Engineer: What surface does this minibinder cover?

Analyst: A patch of loops, strands and helices on 5,10-methenyltetrahydrofolate synthetase from Nitrososphaerota, mixing hydrophobic and charged side chains. All structures and binding effects here are computed, not measured.

Engineer: The target sequence is MTLTYEANPPKVTPNTTNTDNIVQFVNRLGRTAEVCGGIHITENVLGYSRVSPILVGHHLYEYMPGVIMTLTMRVRDKSTSEIDAFVHDAIDEEFSGVLVVAGDGTLDSPNLNHAPSSVVRRLRKDGIDKNLKLYLSVPVNPVYTRMTSKINAQPHGFMTQVIQDYSQVEDIMTNLPDFDIIPIVLYPSPKNHKAASFLQIDMSQYVDNFPSFVDKIHDLTGNVLLTSPGDHASLYEFLATHRY

The starting binder is NDLEGSVIHLPGVQSDADPDEVAKVRRERYKAGLEYVKYLDSTDPDDLKKAKDLKKRIAKLDKKLAAM

Modelled complex:
Amino acid sequence: MTLTYEANPPKVTPNTTNTDNIVQFVNRLGRTAEVCGGIHITENVLGYSRVSPILVGHHLYEYMPGVIMTLTMRVRDKSTSEIDAFVHDAIDEEFSGVLVVAGDGTLDSPNLNHAPSSVVRRLRKDGIDKNLKLYLSVPVNPVYTRMTSKINAQPHGFMTQVIQDYSQVEDIMTNLPDFDIIPIVLYPSPKNHKAASFLQIDMSQYVDNFPSFVDKIHDLTGNVLLTSPGDHASLYEFLATHRY
Amino acid sequence: NDLEGSVIHLPGVQSDADPDEVAKVRRERYKAGLEYVKYLDSTDPDDLKKAKDLKKRIAKLDKKLAAM
Repeated sequence: MTLTYEANPPKVTPNTTNTDNIVQFVNRLGRTAEVCGGIHITENVLGYSRVSPILVGHHLYEYMPGVIMTLTMRVRDKSTSEIDAFVHDAIDEEFSGVLVVAGDGTLDSPNLNHAPSSVVRRLRKDGIDKNLKLYLSVPVNPVYTRMTSKINAQPHGFMTQVIQDYSQVEDIMTNLPDFDIIPIVLYPSPKNHKAASFLQIDMSQYVDNFPSFVDKIHDLTGNVLLTSPGDHASLYEFLATHRY
Repeated sequence: NDLEGSVIHLPGVQSDADPDEVAKVRRERYKAGLEYVKYLDSTDPDDLKKAKDLKKRIAKLDKKLAAM
């Protein structure tokens, strides 16, 4: 039984050292890891320059040896050698899995034209999947005939976009039965209203029965990734009181 | 910044469509989404009109991404 917490590293600012922000972030993350089954660390969400998930994972593992960690790797602006270095660093820092995505770009970022499915296929050919589970993304209402490249890349599994209805998870499980499916759920706090609106998610569909909603999804998939960008404290309290 | 900590990059592309075309549509979706969020809690009728128009644009961009 695993509830996984999603962590977005702090932004890097050009005018100040981020040392205190990094320390505070890692301390909060370490406390969160004590009340959940895993931590997923993102890379440069929304195209902002942020502290590397590799560095965050290094410090988190020092805080809590044996913590289960996964991370996102954005490949849009990484060379092949940078991709190889990233995944080897992730293995060395004891990450158990990586989500490979194209990522959001800025106007100044190069686009090196990597398809995430092609990257996964190559990493599997190179034997990386023996030490690091490889994930690709799946939208919440997929057109499965358009997913052939991702399916044929043979990832360990798929992480979804934010779901809002149990039936969305059931549909994915039915159509992708040979894969580990990790659904993502936005914690239904009013403080997450802007994130929900940006993503076009209606939290009213599950707010009134949230513990049961999570339990039902977990019974189907074995792992649920929880995110709460505007309200860490409420998600922490949920995790601390809703242990399996 | 209100979207710090979001797990979700913009809606995913299901296929290996041309990365440059995908990046262009995702950039437009990102900008529309951030602009939309600015107006959500306003009581100004002009801002609410902008939000309504942006929501329609977001829906079109999400449909386009789903088709790519």

What does Asp20Tyr/Tyr36Phe do to the binder?

Analyst: Asp20 hydrogen-bonds to target Asn111, and Tyr36 rests against target Ser197. Predicted binding is reduced. Phe36 keeps its contact, but Tyr20 only grazes the target. The lost hydrogen bond may matter, though neither mutation is isolated.

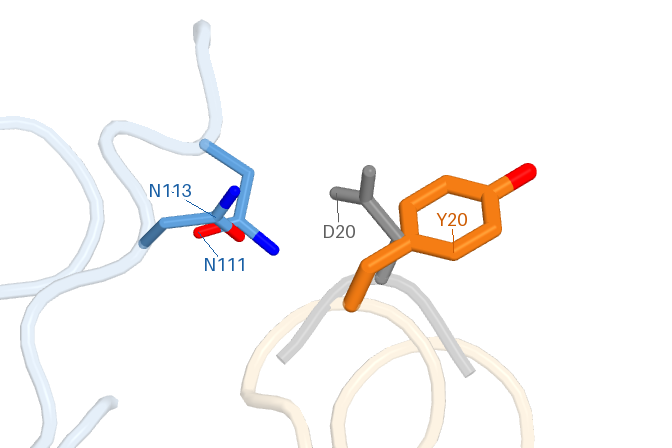
Asp20Tyr near target Asn111 and Asn113, with the old side chain gray, the new one orange and target residues blue. The close-ups each come from a single predicted structure, whose polar contacts are dashed; only those that persist from model to model count as bonds in the text.

Engineer: And His9Tyr/Gln14Trp?

Analyst: His9 brushes target Gln161, while Gln14 lies against target Pro139, Pro142 and Val143, hydrogen-bonding to the valine's backbone. This design is expected to be a much weaker binder. Tyr9 reaches target Val45 and Val101, but Trp14 keeps only Pro139, so the new packing probably fails to repay the loss.

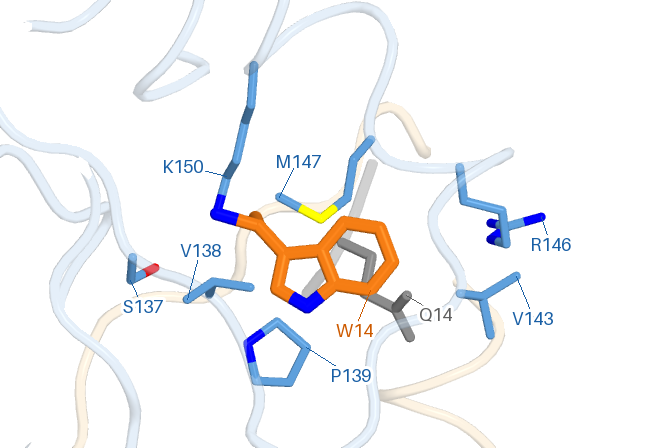
Gln14Trp near target Pro139 and Val143.

Engineer: What about Leu34Pro/Asp62Asn?

Analyst: Leu34, in the second helix, leans on target Phe198, and Asp62 skims target Gln200. Predicted binding falls sharply, and no reliable bound arrangement emerges. Proline, lacking a backbone NH, plausibly disrupts the helix.

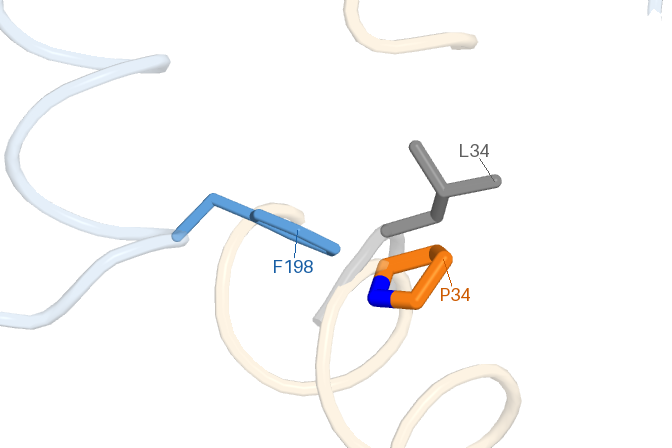
Leu34Pro beside target Phe198.

Engineer: Val7Gln?

Analyst: Val7, in the first helix, hardly reaches target Glu6 and Asn8. Predicted binding is essentially unchanged. Gln7 settles against Asn8 to little apparent effect, and the starting sequence remains the working design.

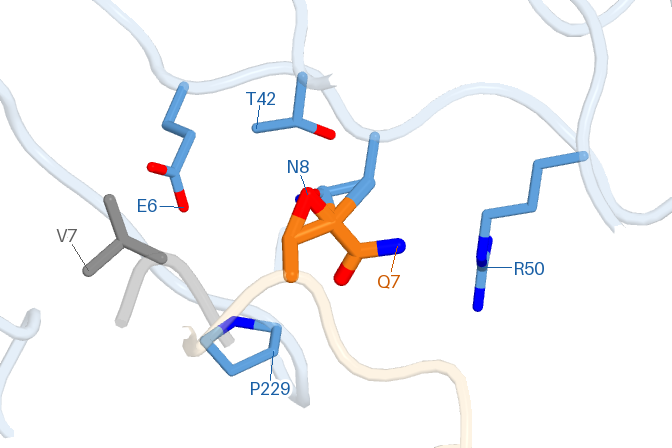
Val7Gln near target Glu6 and Asn8, with the old binder overlaid on the new pose.

Engineer: How does Ser6Val/Arg26Gln fare?

Analyst: Ser6 grazes target Asn8 and Pro229, and Arg26 forms a salt bridge with target Asp104. Predicted binding is greatly improved, making this the working design. The binder shifts: Val6 meets target Lys194, Ala195 and Phe198, Gln26 hydrogen-bonds to the backbone of target Gly105, and binder His9 bonds to Asp104. Hydrogen bonds to target Ser149 and Lys150 disappear. Covering hydrophobic surface with valine may help, but the credit belongs to the pair.

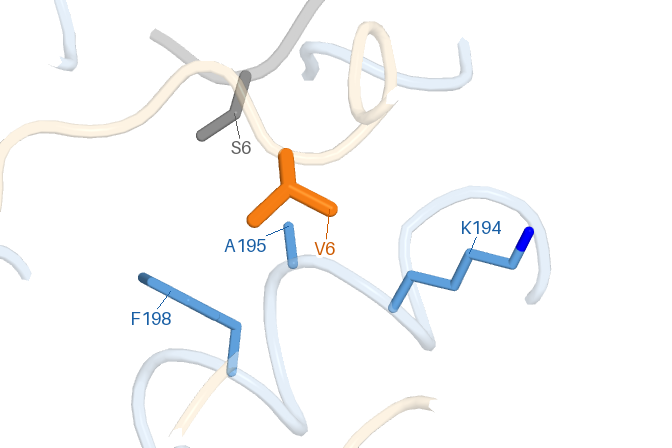
Ser6Val near target Lys194, Ala195 and Phe198, with the old binder overlaid on the new pose.

Engineer: Suppose we add Gln26Asp?

Analyst: That replaces the glutamine bonded to target Gly105. A much weaker binder is expected. Asp26 loses the bond and only brushes target Asp104, and the pose moves. The neighboring negative charges probably repel.

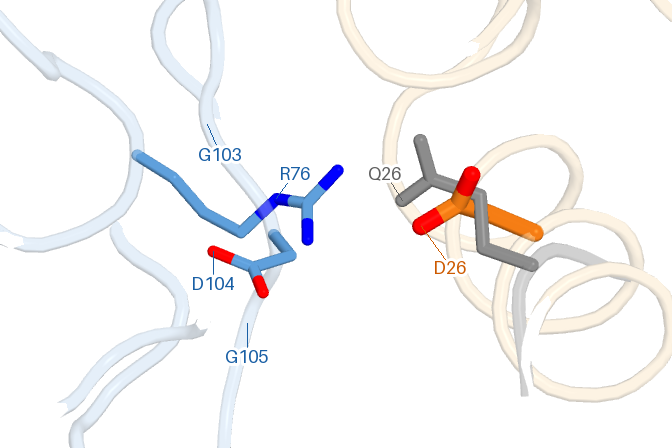
Gln26Asp near target Asp104 and Gly105.

Engineer: And His9Phe?

Analyst: His9 now touches target Val45 and hydrogen-bonds to target Asp104. Predicted binding drops. Phe9 makes only glancing contacts, the pose shifts, and binder Leu10 loses its backbone bond to Asp104. The site seems to favor a ring that can hydrogen-bond.

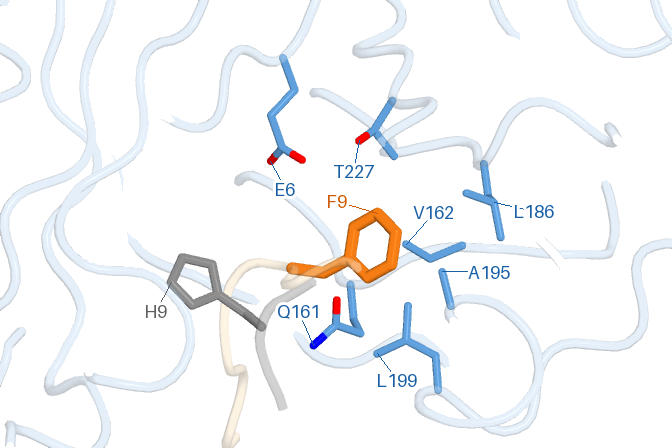
His9Phe near target Glu6 and Gln161.

Engineer: What happens with Gly5Trp?

Analyst: Gly5 scarcely contacts target Ala195, Pro229 and Gly230. This is expected to be a stronger binder, and it becomes the working design. Trp5 lies against Pro229, and binder Val6 trades target Lys194 for Leu199. The large ring likely covers surface that glycine leaves bare.

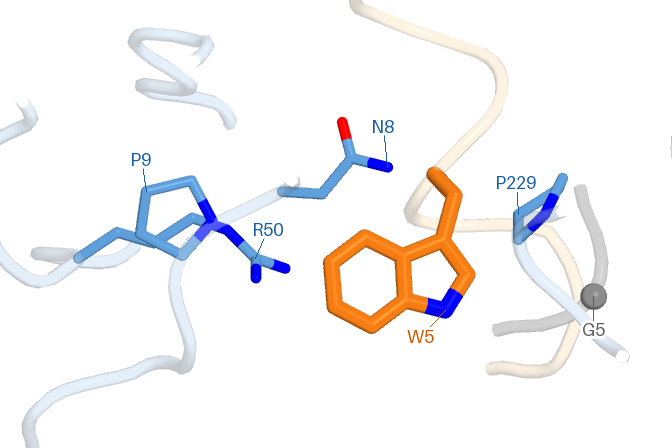
Gly5Trp near target Asn8 and Pro229, with the old binder overlaid on the new pose.

Engineer: Leu40Phe?

Analyst: Leu40, in a loop, rests on target His193 and Ser197. Predicted binding stays about level. Phe40 touches the same residues, so its extra bulk apparently adds little, and leucine stays.

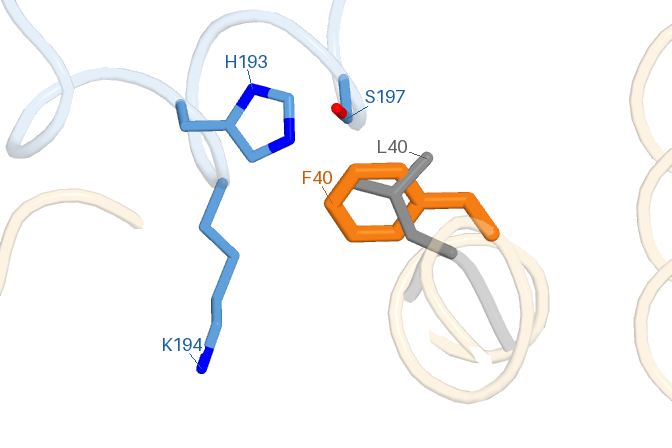
Leu40Phe beside target His193 and Ser197.

Engineer: What about Ser15Ala?

Analyst: Ser15, in the loop after the first helix, lightly touches target Ala102 and Pro116. Predicted binding is greatly reduced. Ala15 grazes target Arg146, and binder Val13 loses its backbone hydrogen bonds to target Ala102 and Gly103. Serine's hydroxyl may hold the loop in shape for that pairing.

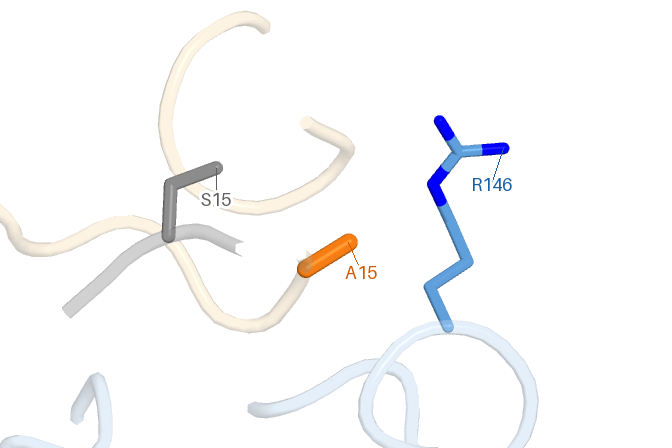
Ser15Ala near target Arg146, with the old binder overlaid on the new pose.

Engineer: And Val37Tyr?

Analyst: Val37 sits against target Lys194 and Phe198. The design is expected to bind more weakly. Tyr37 retains only Lys194, perhaps because it is too large to fit beside Phe198.

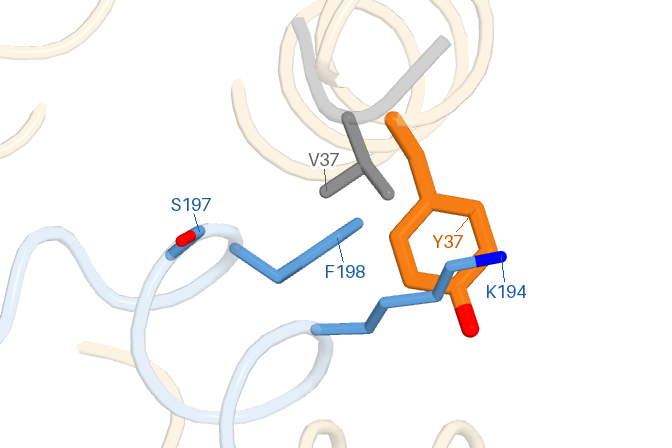
Val37Tyr near target Lys194 and Phe198.

Engineer: How does Ile8Leu fare?

Analyst: Ile8 contacts target Thr42. Predicted binding is improved, so the mutation joins the working design. Leu8 keeps Thr42 and adds target Asn44, while binder Gln26 gains contact with target Asp104. Branching farther from the backbone may suit both this surface and the helix.

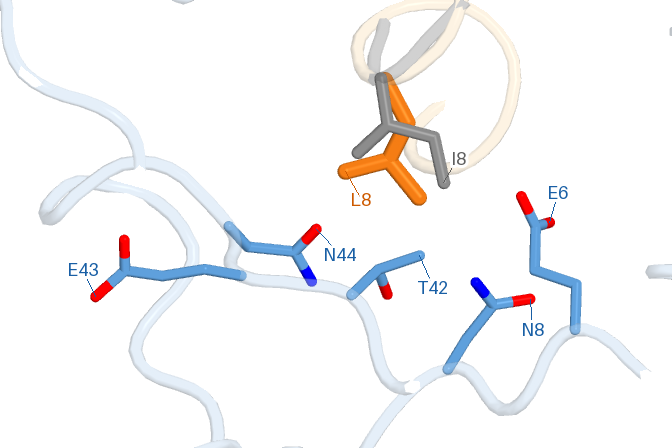
Ile8Leu beside target Thr42 and Asn44.

Engineer: Asp20Met/Leu40Lys?

Analyst: Asp20 still bonds to target Asn111, and Leu40 touches target His193 and Ser197. There is little change in predicted binding, and neither mutation is kept. Met20 contacts Asn111 without the bond, and Lys40 keeps only Ser197. That hydrogen bond therefore looks dispensable, at least in this design.

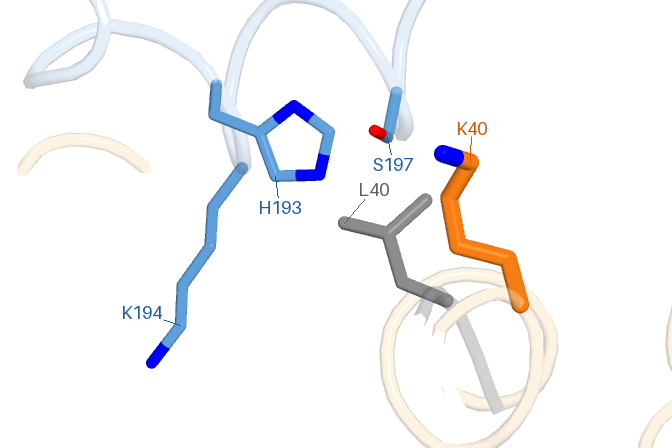
Leu40Lys near target His193 and Ser197.

Engineer: What does Glu4Ser/Val6Leu do?

Analyst: Glu4 forms salt bridges with target Lys11 and Arg50 and touches target Tyr48. Val6 nestles against target Ala195, Phe198 and Leu199. Predicted binding is reduced. Leu6 keeps those partners, but Ser4 retains only Tyr48, and binder Trp5 loses target Glu6, Val162 and Leu186. Lost charge pairing, added bulk or both could be responsible.

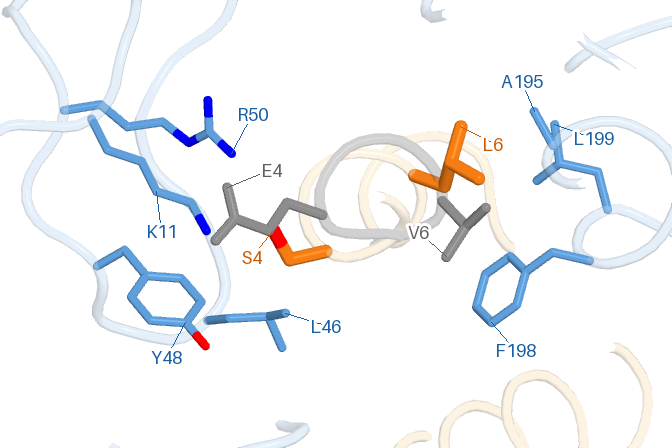
Glu4Ser/Val6Leu near target Lys11, Arg50 and Phe198.

Engineer: And Lys24Tyr?

Analyst: Lys24 has no lasting contact with the target. This is expected to be a far weaker binder. Tyr24 has none either, and although binder Arg27 loses its bond to target Gly105, the contacts do not really explain so large a drop.

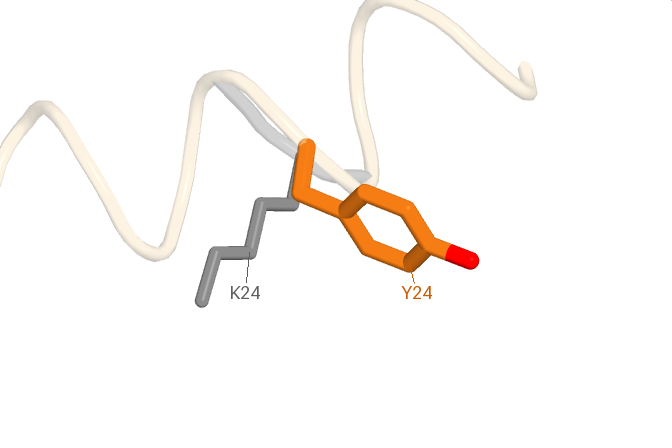
Lys24Tyr, with no target residue close enough to draw.

Engineer: What about Asp16Tyr?

Analyst: Asp16 hydrogen-bonds to the side chain and backbone of target Ser117 and touches target Ala115 and Lys150. Predicted binding falls steeply. Tyr16 lies against target Ala102, Ala115 and Pro116 without those bonds, and binder Val13 loses its backbone pairing. The small carboxylate probably anchors the loop.

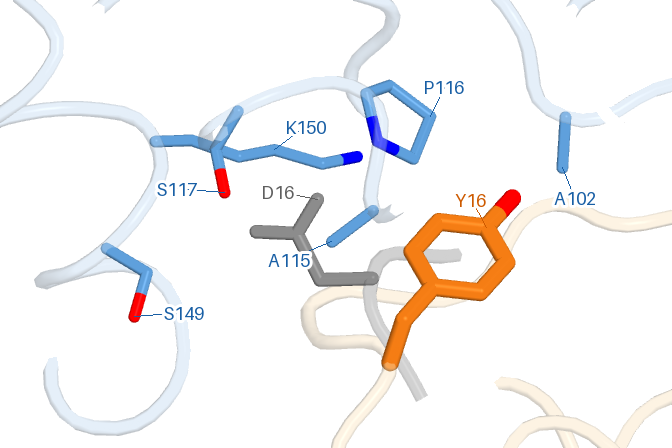
Asp16Tyr near target Ala115, Pro116 and Ser117.

Engineer: Which design comes out best overall?

Analyst: The one carrying Gly5Trp/Ser6Val/Ile8Leu/Arg26Gln. It is expected to be a much stronger binder than the start, and its interface is modelled with confidence.

Its sequence is NDLEWVVLHLPGVQSDADPDEVAKVQRERYKAGLEYVKYLDSTDPDDLKKAKDLKKRIAKLDKKLAAM

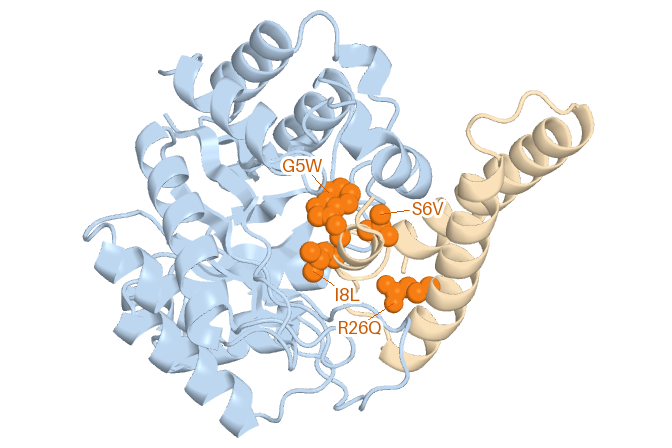
The final complex, with the target pale blue, the binder pale orange and side chains that differ from the start as orange spheres.

Engineer: So what does this target want from a binder?

Analyst: The predictions favor a first helix that combines hydrophobic packing with well-placed polar groups. In the final complex, binder Trp5 lies among target Val162, Leu186, Leu199 and Pro229 and hydrogen-bonds to target Glu6 and Thr227. Binder Val6 covers target Ala195 and Phe198, and binder Leu8 spans target Thr42 and Asn44. The polar partners are binder Glu4, facing target Lys11 and Arg50, and binder His9, now bonded to target Glu6.

In the binder's following loop, they favor small polar residues, Ser15 and Asp16, which appear to keep Val13 paired with the target backbone. In its second helix, they favor neutral Gln26 beside target Asp104 and Gly105, and aliphatic Leu34 and Val37 against target Phe198. Binder position 40 is tolerant.

They disfavor an acid at binder position 26, phenylalanine at 9, alanine at 15, tyrosine at 16, 24 or 37, and probably proline within the second helix. Sparse contact with the target does not make a position safe to change.